The target is the Cyclophilin-like domain-containing protein from Thomasclavelia.

Target sequence: MIGYLVKQNIDKQGKEESKEMIKIKIEINGQMFLATLDDTPTSQALLEKLPMVLTMKELNGNEKFYNLEYSLPVTSQSVNQINKGDLMLFHDNCLVLFYQDFLSKYQYTRIGQIDDAGNINQIVGAGDLVVSFMKYRNGEENGNN

Starting minibinder sequence: MSKKKLKRLIIDVLKRKDLNGKEIVGVMIFFLFEGEDLYIRRPITFDPKTGEAKVAELDNISDEDIKKIKEKVAKGIIEFLRSIYQ

Backbone model:
Amino acid sequence: MIGYLVKQNIDKQGKEESKEMIKIKIEINGQMFLATLDDTPTSQALLEKLPMVLTMKELNGNEKFYNLEYSLPVTSQSVNQINKGDLMLFHDNCLVLFYQDFLSKYQYTRIGQIDDAGNINQIVGAGDLVVSFMKYRNGEENGNN
Amino acid sequence: MSKKKLKRLIIDVLKRKDLNGKEIVGVMIFFLFEGEDLYIRRPITFDPKTGEAKVAELDNISDEDIKKIKEKVAKGIIEFLRSIYQ
Repeated sequence: MIGYLVKQNIDKQGKEESKEMIKIKIEINGQMFLATLDDTPTSQALLEKLPMVLTMKELNGNEKFYNLEYSLPVTSQSVNQINKGDLMLFHDNCLVLFYQDFLSKYQYTRIGQIDDAGNINQIVGAGDLVVSFMKYRNGEENGNN
Repeated sequence: MSKKKLKRLIIDVLKRKDLNGKEIVGVMIFFLFEGEDLYIRRPITFDPKTGEAKVAELDNISDEDIKKIKEKVAKGIIEFLRSIYQ
């Protein structure tokens, strides 16, 4: 009777189990990416602000950042390895999209990462970057693969 | 550990809201030290009662450069406030 038990569990707890995969869409220079967010107060607060279109500034040849006009919840942790497509919060209002792999000594609140960021460093360009952040409904079309 | 010499300083000043919806002035400082190729950044917090600026991890910076940092931060905040209250 496995099918019967599975059906009753899904009906009672399906909403809570679907929370494990929080996805958003990110558009950069005409390319659409999916990103997976951690299920944290920070990520949930960010979701409530979507959609948003940000002109993000370049720093150090490895990130684009935007100083939000509001604070997000902070759970700072040391991050030793940064990977392409990582989305982080520095301080309580600095949204950071990383586009290179490198070692970091700073503390960030992790938000999530782009699922397939393999060539993002070739797409972002050298200067300011307009980035669109949008909600994603599960089961809808993916961005470019 | 010798004190680092500051090569460049950029200050970004922004009117924003905290978690409670209170309007505050946020300041982000970007430092480039001699012998280094990459900027580091630090948020500034300040005590609204005394007006003192607190920038984390200043222990390795010379007293002269700390004074320069405080002067540039004060100037940047004043210029930003003037731009929104004209």

All structures and effects of sequence changes were inferred from computer predictions, not measured.

## Mutant 1: I10→T/R16→M

Both substitutions fell in the binder's first strand. I10 had no steady target contact, while R16 lay against target E69 and N93, hydrogen-bonded to S71 and formed a salt bridge with D92. After I10→T/R16→M, the predicted affinity was higher, and both were kept.

M16 gave up the polar bonds and rested against target E69, Y70, S71 and N93. A flexible, uncharged side chain may fit this stretch better, although a contribution from T10 could not be excluded.

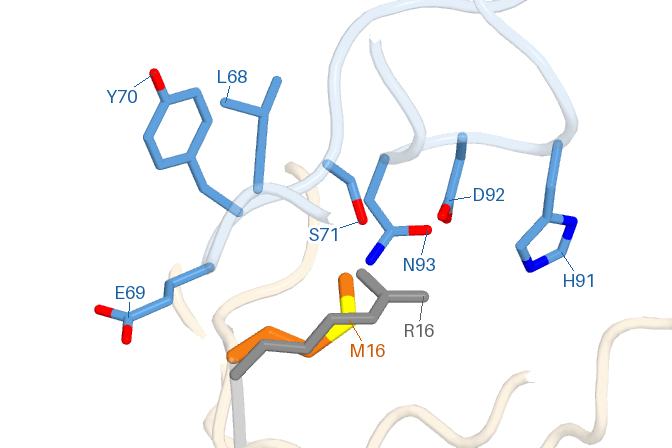
R16→M, with the old side chain in gray, the new one in orange and target residues, including E69, Y70, S71, D92 and N93, in blue. Each close-up shows one of several predicted models, with close polar atoms joined by dashes; the text counts only contacts that most of the models share.

## Mutant 2: P43→G

Binder P43, in the third strand, sat against target F90 and H91. The P43→G mutant showed a gain in predicted affinity and became the best design so far.

G43 only grazed those residues, and binder D12 lost its hydrogen bond to target N67, but binder M28 gained contact with target N67 and C94. Removing the proline ring may have let the neighboring strand settle closer.

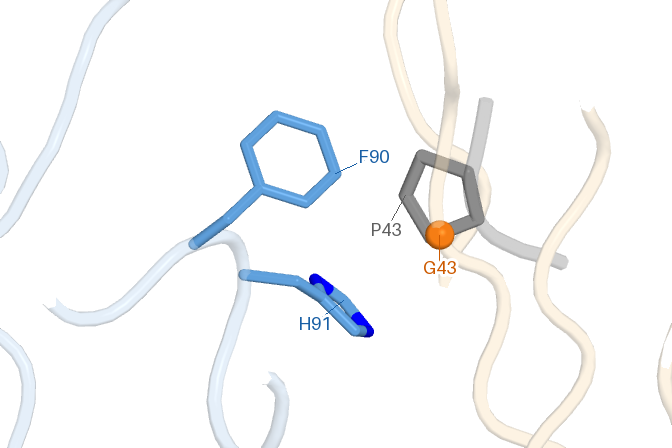
P43→G beside target F90 and H91.

## Mutant 3: M28→L/F30→Q/G43→H

In the binder's second strand, M28 touched target N67, F90 and C94, and F30 touched target L59 and F65. Binder G43 made little contact. With all three replaced, the outcome for predicted binding was a steep decline.

L28 reached target F65 but lost C94, Q30 kept its neighbors, and H43 hydrogen-bonded to target H91 and N93. Placing a polar amide against hydrophobic residues was plausibly costly, but the three effects were not separated.

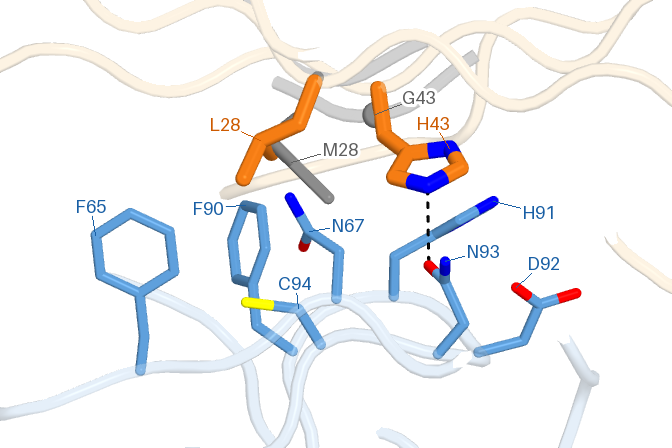
M28→L/G43→H among target F65, N67, F90, H91, N93 and C94.

## Mutant 4: G43→R

Here binder G43, which skimmed target F90 and H91, changed alone. For this binder, G43→R hindered predicted binding.

R43 leaned on target H91 and formed a salt bridge with D92, while binder M28 lost target N67. As with proline, a side chain here seemed to gain local contact at the expense of the fit nearby.

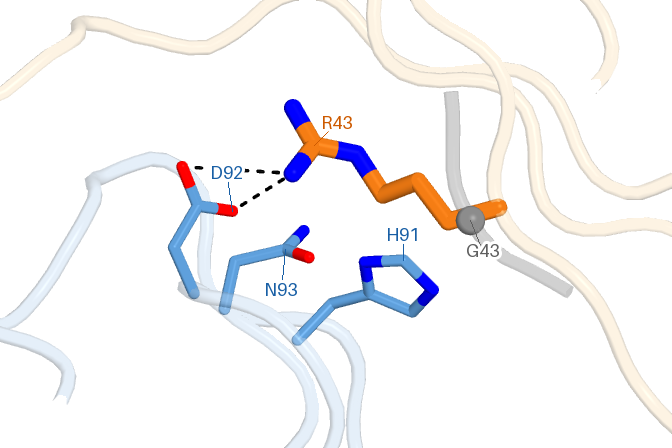
G43→R near target H91, D92 and N93.

## Mutant 5: R41→L/G43→F

Binder R41, in the third strand, lay across target L59 and F90 and formed a salt bridge with E63; binder G43 hardly met the target. By the model's reckoning, R41→L/G43→F was a far weaker binder than the best design so far.

The mutant could not be placed reliably on the target. Leucine cannot make the salt bridge, and phenylalanine may have crowded position 43, so either could have been responsible.

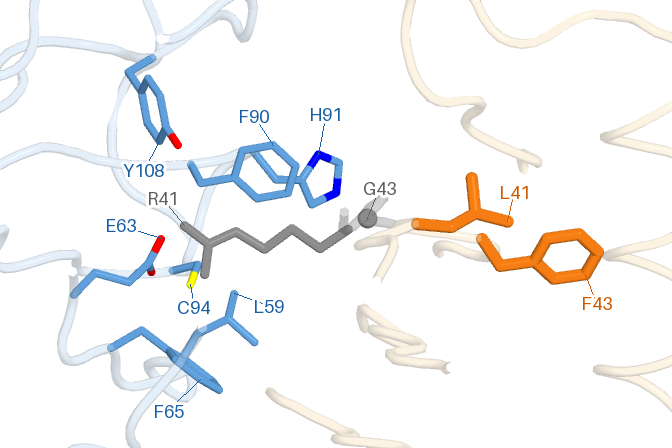
R41→L/G43→F laid onto the earlier design's pose, near target L59, E63, F90 and H91.

## Mutant 6: D12→N/D18→N/R41→Q

In the binder's first strand, D12 brushed target K57 and N67, and D18 brushed target S71. Binder R41 paired with target E63. After all three became neutral amides, the computed affinity was much lower.

No dependable binding arrangement emerged. Losing R41, the most engaged of the three, was the likeliest cause, though the aspartates may also have mattered.

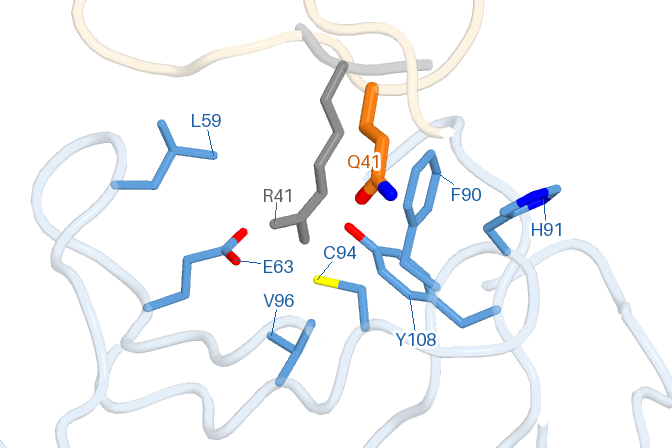
R41→Q superimposed on the earlier design's pose, near target L59, E63 and F90.

## Mutant 7: R42→S/T45→F

In the binder's third strand, R42 made marginal contact with target F90 and Y106, and T45 rested on target H91. Assessed against the target, R42→S/T45→F gave a large loss in predicted affinity.

Neither new residue made more than glancing contact. Binder M16 also lost target S71, and binder M28 lost target F90 and C94. The bulky ring at 45 may have lifted the sheet away, but it was not tested alone.

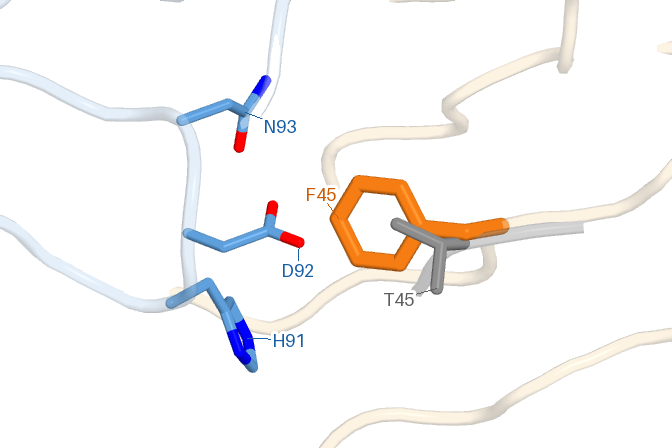
T45→F beside target H91, D92 and N93.

## Mutant 8: M16→L

Binder M16, which touched target E69, Y70, S71 and N93, was changed to leucine. The outcome for modelled binding was essentially no change, and methionine stayed.

L16 held all those contacts except S71, suggesting that either medium-sized nonpolar side chain could serve.

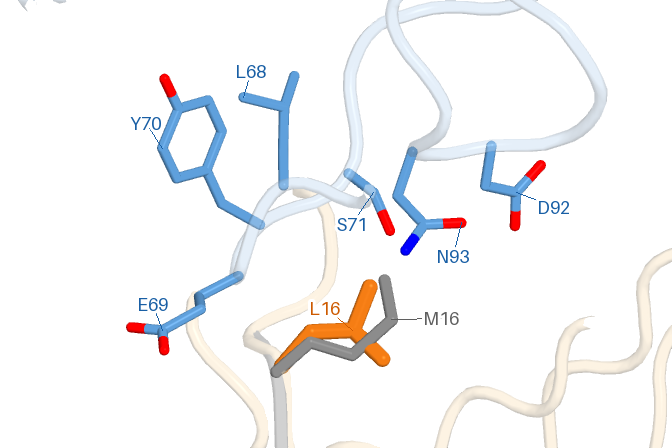
M16→L with target E69, Y70, S71 and N93.

## Mutant 9: L14→H/L19→M/M28→N

Binder L14, in the first strand, touched target N67 and E69, and binder L19, in a loop, touched target S71, L72 and P73. Binder M28 covered target N67, F90 and C94. Together, the substitutions greatly hindered predicted binding.

M19 kept its partners. H14 and N28 hydrogen-bonded to target N93 and N67, respectively, but their positions lost contact with target E69, F90 and C94. The new bonds probably did not repay the lost packing, since polar groups must shed water to enter an interface.

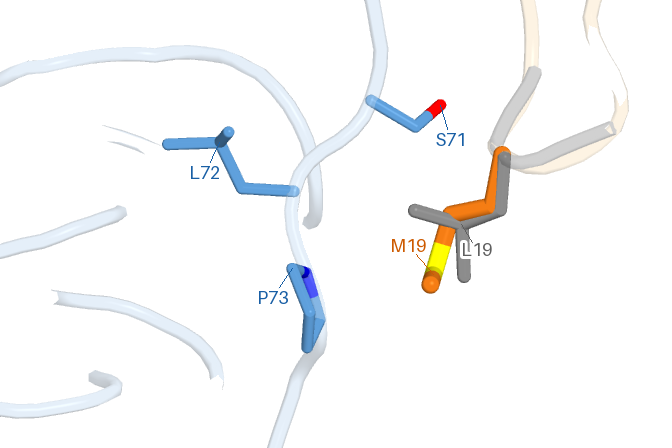
L19→M against target S71, L72 and P73.

## Mutant 10: L19→P/F30→H/R41→N

Binder L19 lay along target S71 to P73, F30 on target L59 and F65, and R41 against target L59, F90 and E63. In the prediction, L19→P/F30→H/R41→N bound far more weakly than the best design so far.

Its position on the target was too uncertain to read contacts from. Proline may have distorted the loop, while the other substitutions made a hydrophobic contact residue polar and removed a charge.

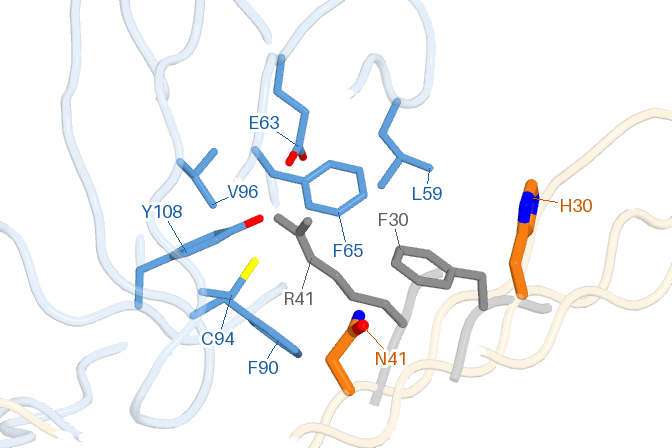
F30→H/R41→N laid onto the earlier design's pose, near target L59, E63, F65 and F90.

## Mutant 11: M16→F/R41→V

Binder M16 lay against target E69 to S71 and N93, and binder R41 supplied the salt bridge to target E63. After M16→F/R41→V, the expected affinity was far lower.

The model found no convincing placement. Phenylalanine may have been too large, but every replacement of R41 so far had ended this way, which pointed to the arginine.

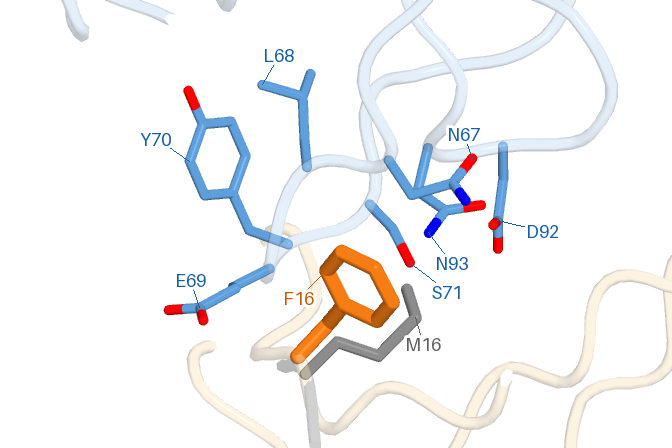
M16→F superimposed on the earlier design's pose, near target E69, Y70, S71 and N93.

## Mutant 12: M16→R/L38→E/G43→P

Binder M16, beside target E69 to S71, and G43, near target F90 and H91, returned to their starting identities. Binder L38, a loop residue touching target N60, became glutamate. This mutant registered a loss in predicted affinity.

R16 and P43 recovered their original contacts, E38 still touched target N60, and binder M28 lost target N67 and C94. Undoing the earlier gains could explain the result, leaving the effect of E38 unclear.

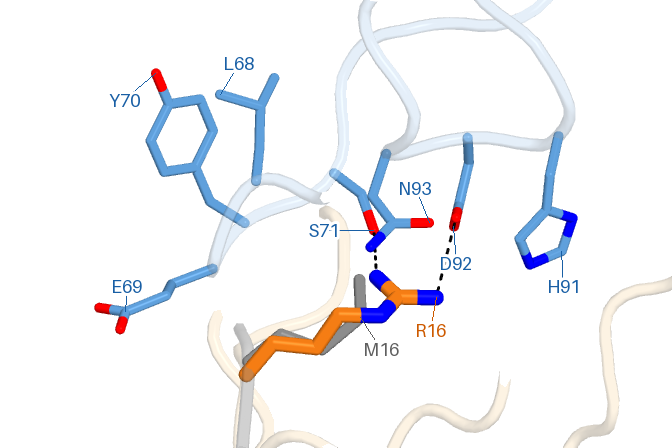
M16→R with target E69, S71, D92 and N93.

## Mutant 13: Y39→W/I40→F/R42→A

Binder Y39, in a loop, touched target L59 and made a backbone hydrogen bond to target N60. In the binder's third strand, I40 rested on target Y106, and R42 grazed target F90 and Y106. When all three were changed, the outcome for predicted binding was a large improvement, and all were carried forward.

W39 kept the old contacts and also lay against target N60, whereas F40 and A42 scarcely reached the target. Binder R41 gained contact with target Y106, binder T45 with target D92, and binder D12 regained its hydrogen bond to target N67, which binder L14 no longer touched. The broader tryptophan ring and a reseated third strand may both have helped, but no single substitution could be credited.

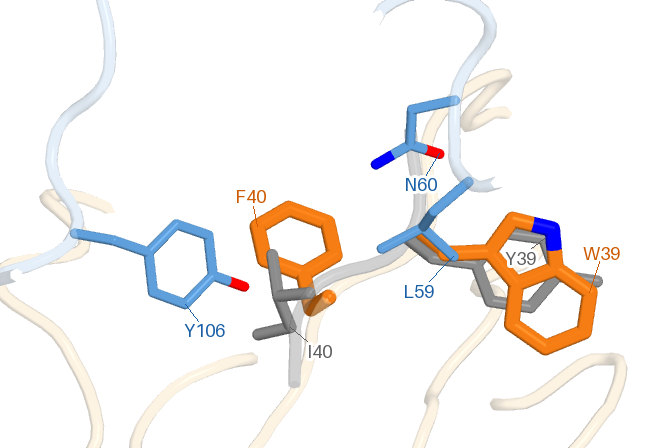
Y39→W/I40→F beside target L59, N60 and Y106.

## Mutant 14: I29→V

Binder I29, in the second strand, had no lasting contact with the target. I29→V was predicted to be roughly neutral for binding and was not kept.

V29 made no steady contact either. Side chains alternate between the faces of a strand, so this one probably pointed away while M28 and F30 faced the target.

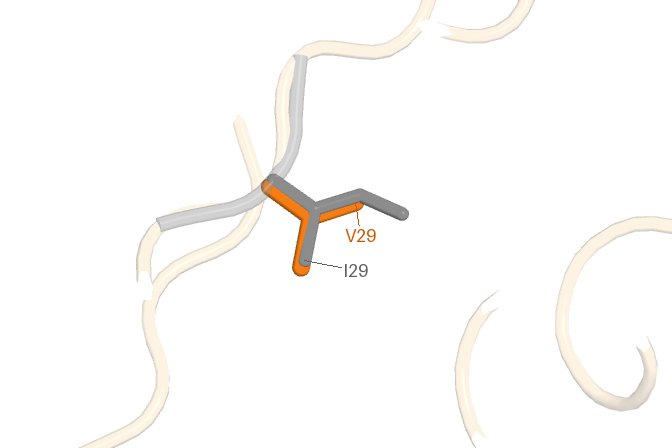
I29→V, with no target residue close enough to draw.

## Mutant 15: D18→Q/I24→V

Binder D18 and I24, in the first and second strands, each lightly touched target S71. The model rated D18→Q/I24→V a weaker binder than the best design so far.

Q18 brushed target S71 and D92, and V24 had no steady contact. Binder T45 traded its contact with target D92 for a hydrogen bond to H91. These small shifts did not clearly explain the loss.

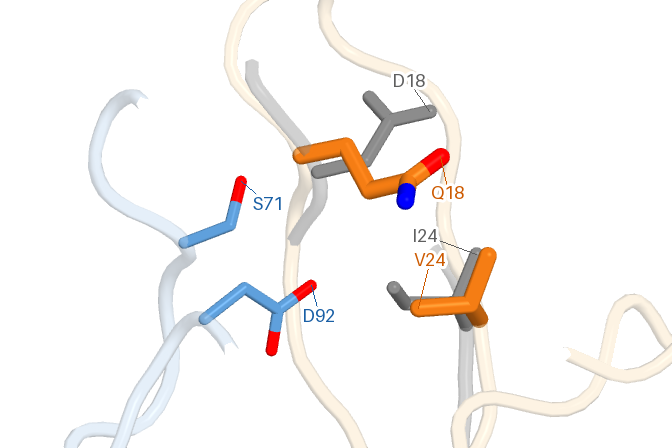
D18→Q/I24→V near target S71 and D92.

## Mutant 16: I61→V

Binder I61 sat in a loop without steady target contact. After I61→V, the predicted affinity was about the same, and isoleucine stayed.

V61 was also out of contact, so trimming a methyl group presumably left the interface undisturbed.

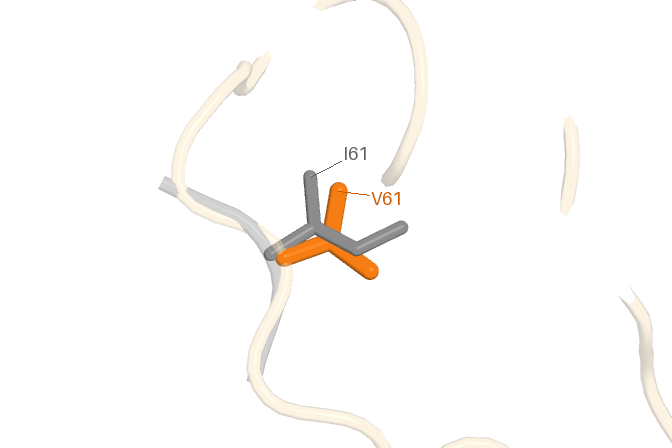
I61→V, with no target residue near enough to show.

## Mutant 17: F31→Y/A56→T

Binder F31, in the second strand, had no regular target partner, and binder A56, in a loop, touched target H91. F31→Y/A56→T showed no appreciable change in computed affinity and was not adopted.

Y31 stayed off the interface, and T56 added target F90. Binder L14 regained target N67 while binder R41 lost target Y106, so gains and losses may have cancelled.

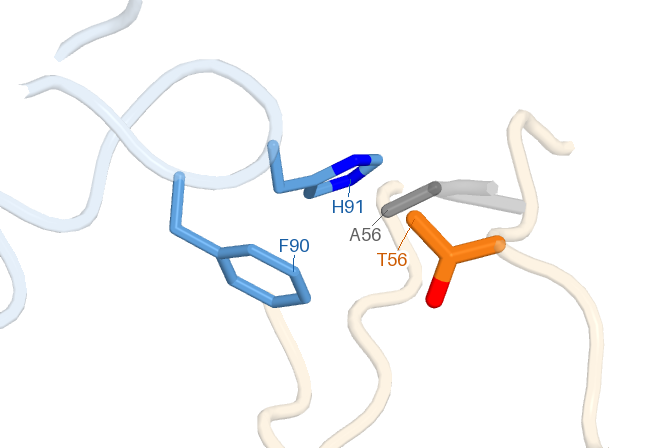
A56→T beside target F90 and H91.

## What the predictions favor

The best design overall was mutant 13, carrying I10→T/R16→M/Y39→W/I40→F/R42→A/P43→G. It was predicted to bind far better than the start, with a confidently modelled interface.

Final sequence: MSKKKLKRLTIDVLKMKDLNGKEIVGVMIFFLFEGEDLWFRAGITFDPKTGEAKVAELDNISDEDIKKIKEKVAKGIIEFLRSIYQ

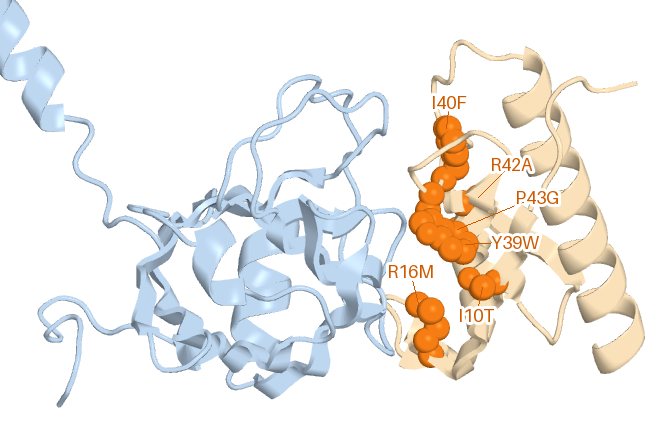
The final complex, with the target in pale blue, the binder in pale orange and side chains that differ from the start as orange spheres.

The predictions favor arginine at binder position 41, where its long stem can lie on target L59, F90 and Y106 while its charge meets E63. Every mutant lacking it lost a reliable placement, although each carried other substitutions. They also favor nonpolar side chains nearby: M28 against target N67, F90 and C94, and F30 against target L59 and F65. Tryptophan at 39, over target L59 and N60, is favored in combination with binder F40 and A42.

Along target E69 to P73, the preferred design pairs the backbone of binder K17 with target E69 and S71, flanked by binder L14, L19 and methionine or leucine at 16. Near target H91 and D92, it keeps the binder's side chains small, with glycine at 43 and threonine at 45.

The predictions argue against replacing R41, adding bulk at 43 or 45, and putting polar residues at 14, 28 or 30, though among these only position 43 was tested alone. A new hydrogen bond or salt bridge was not enough to improve predicted binding when packing elsewhere was lost.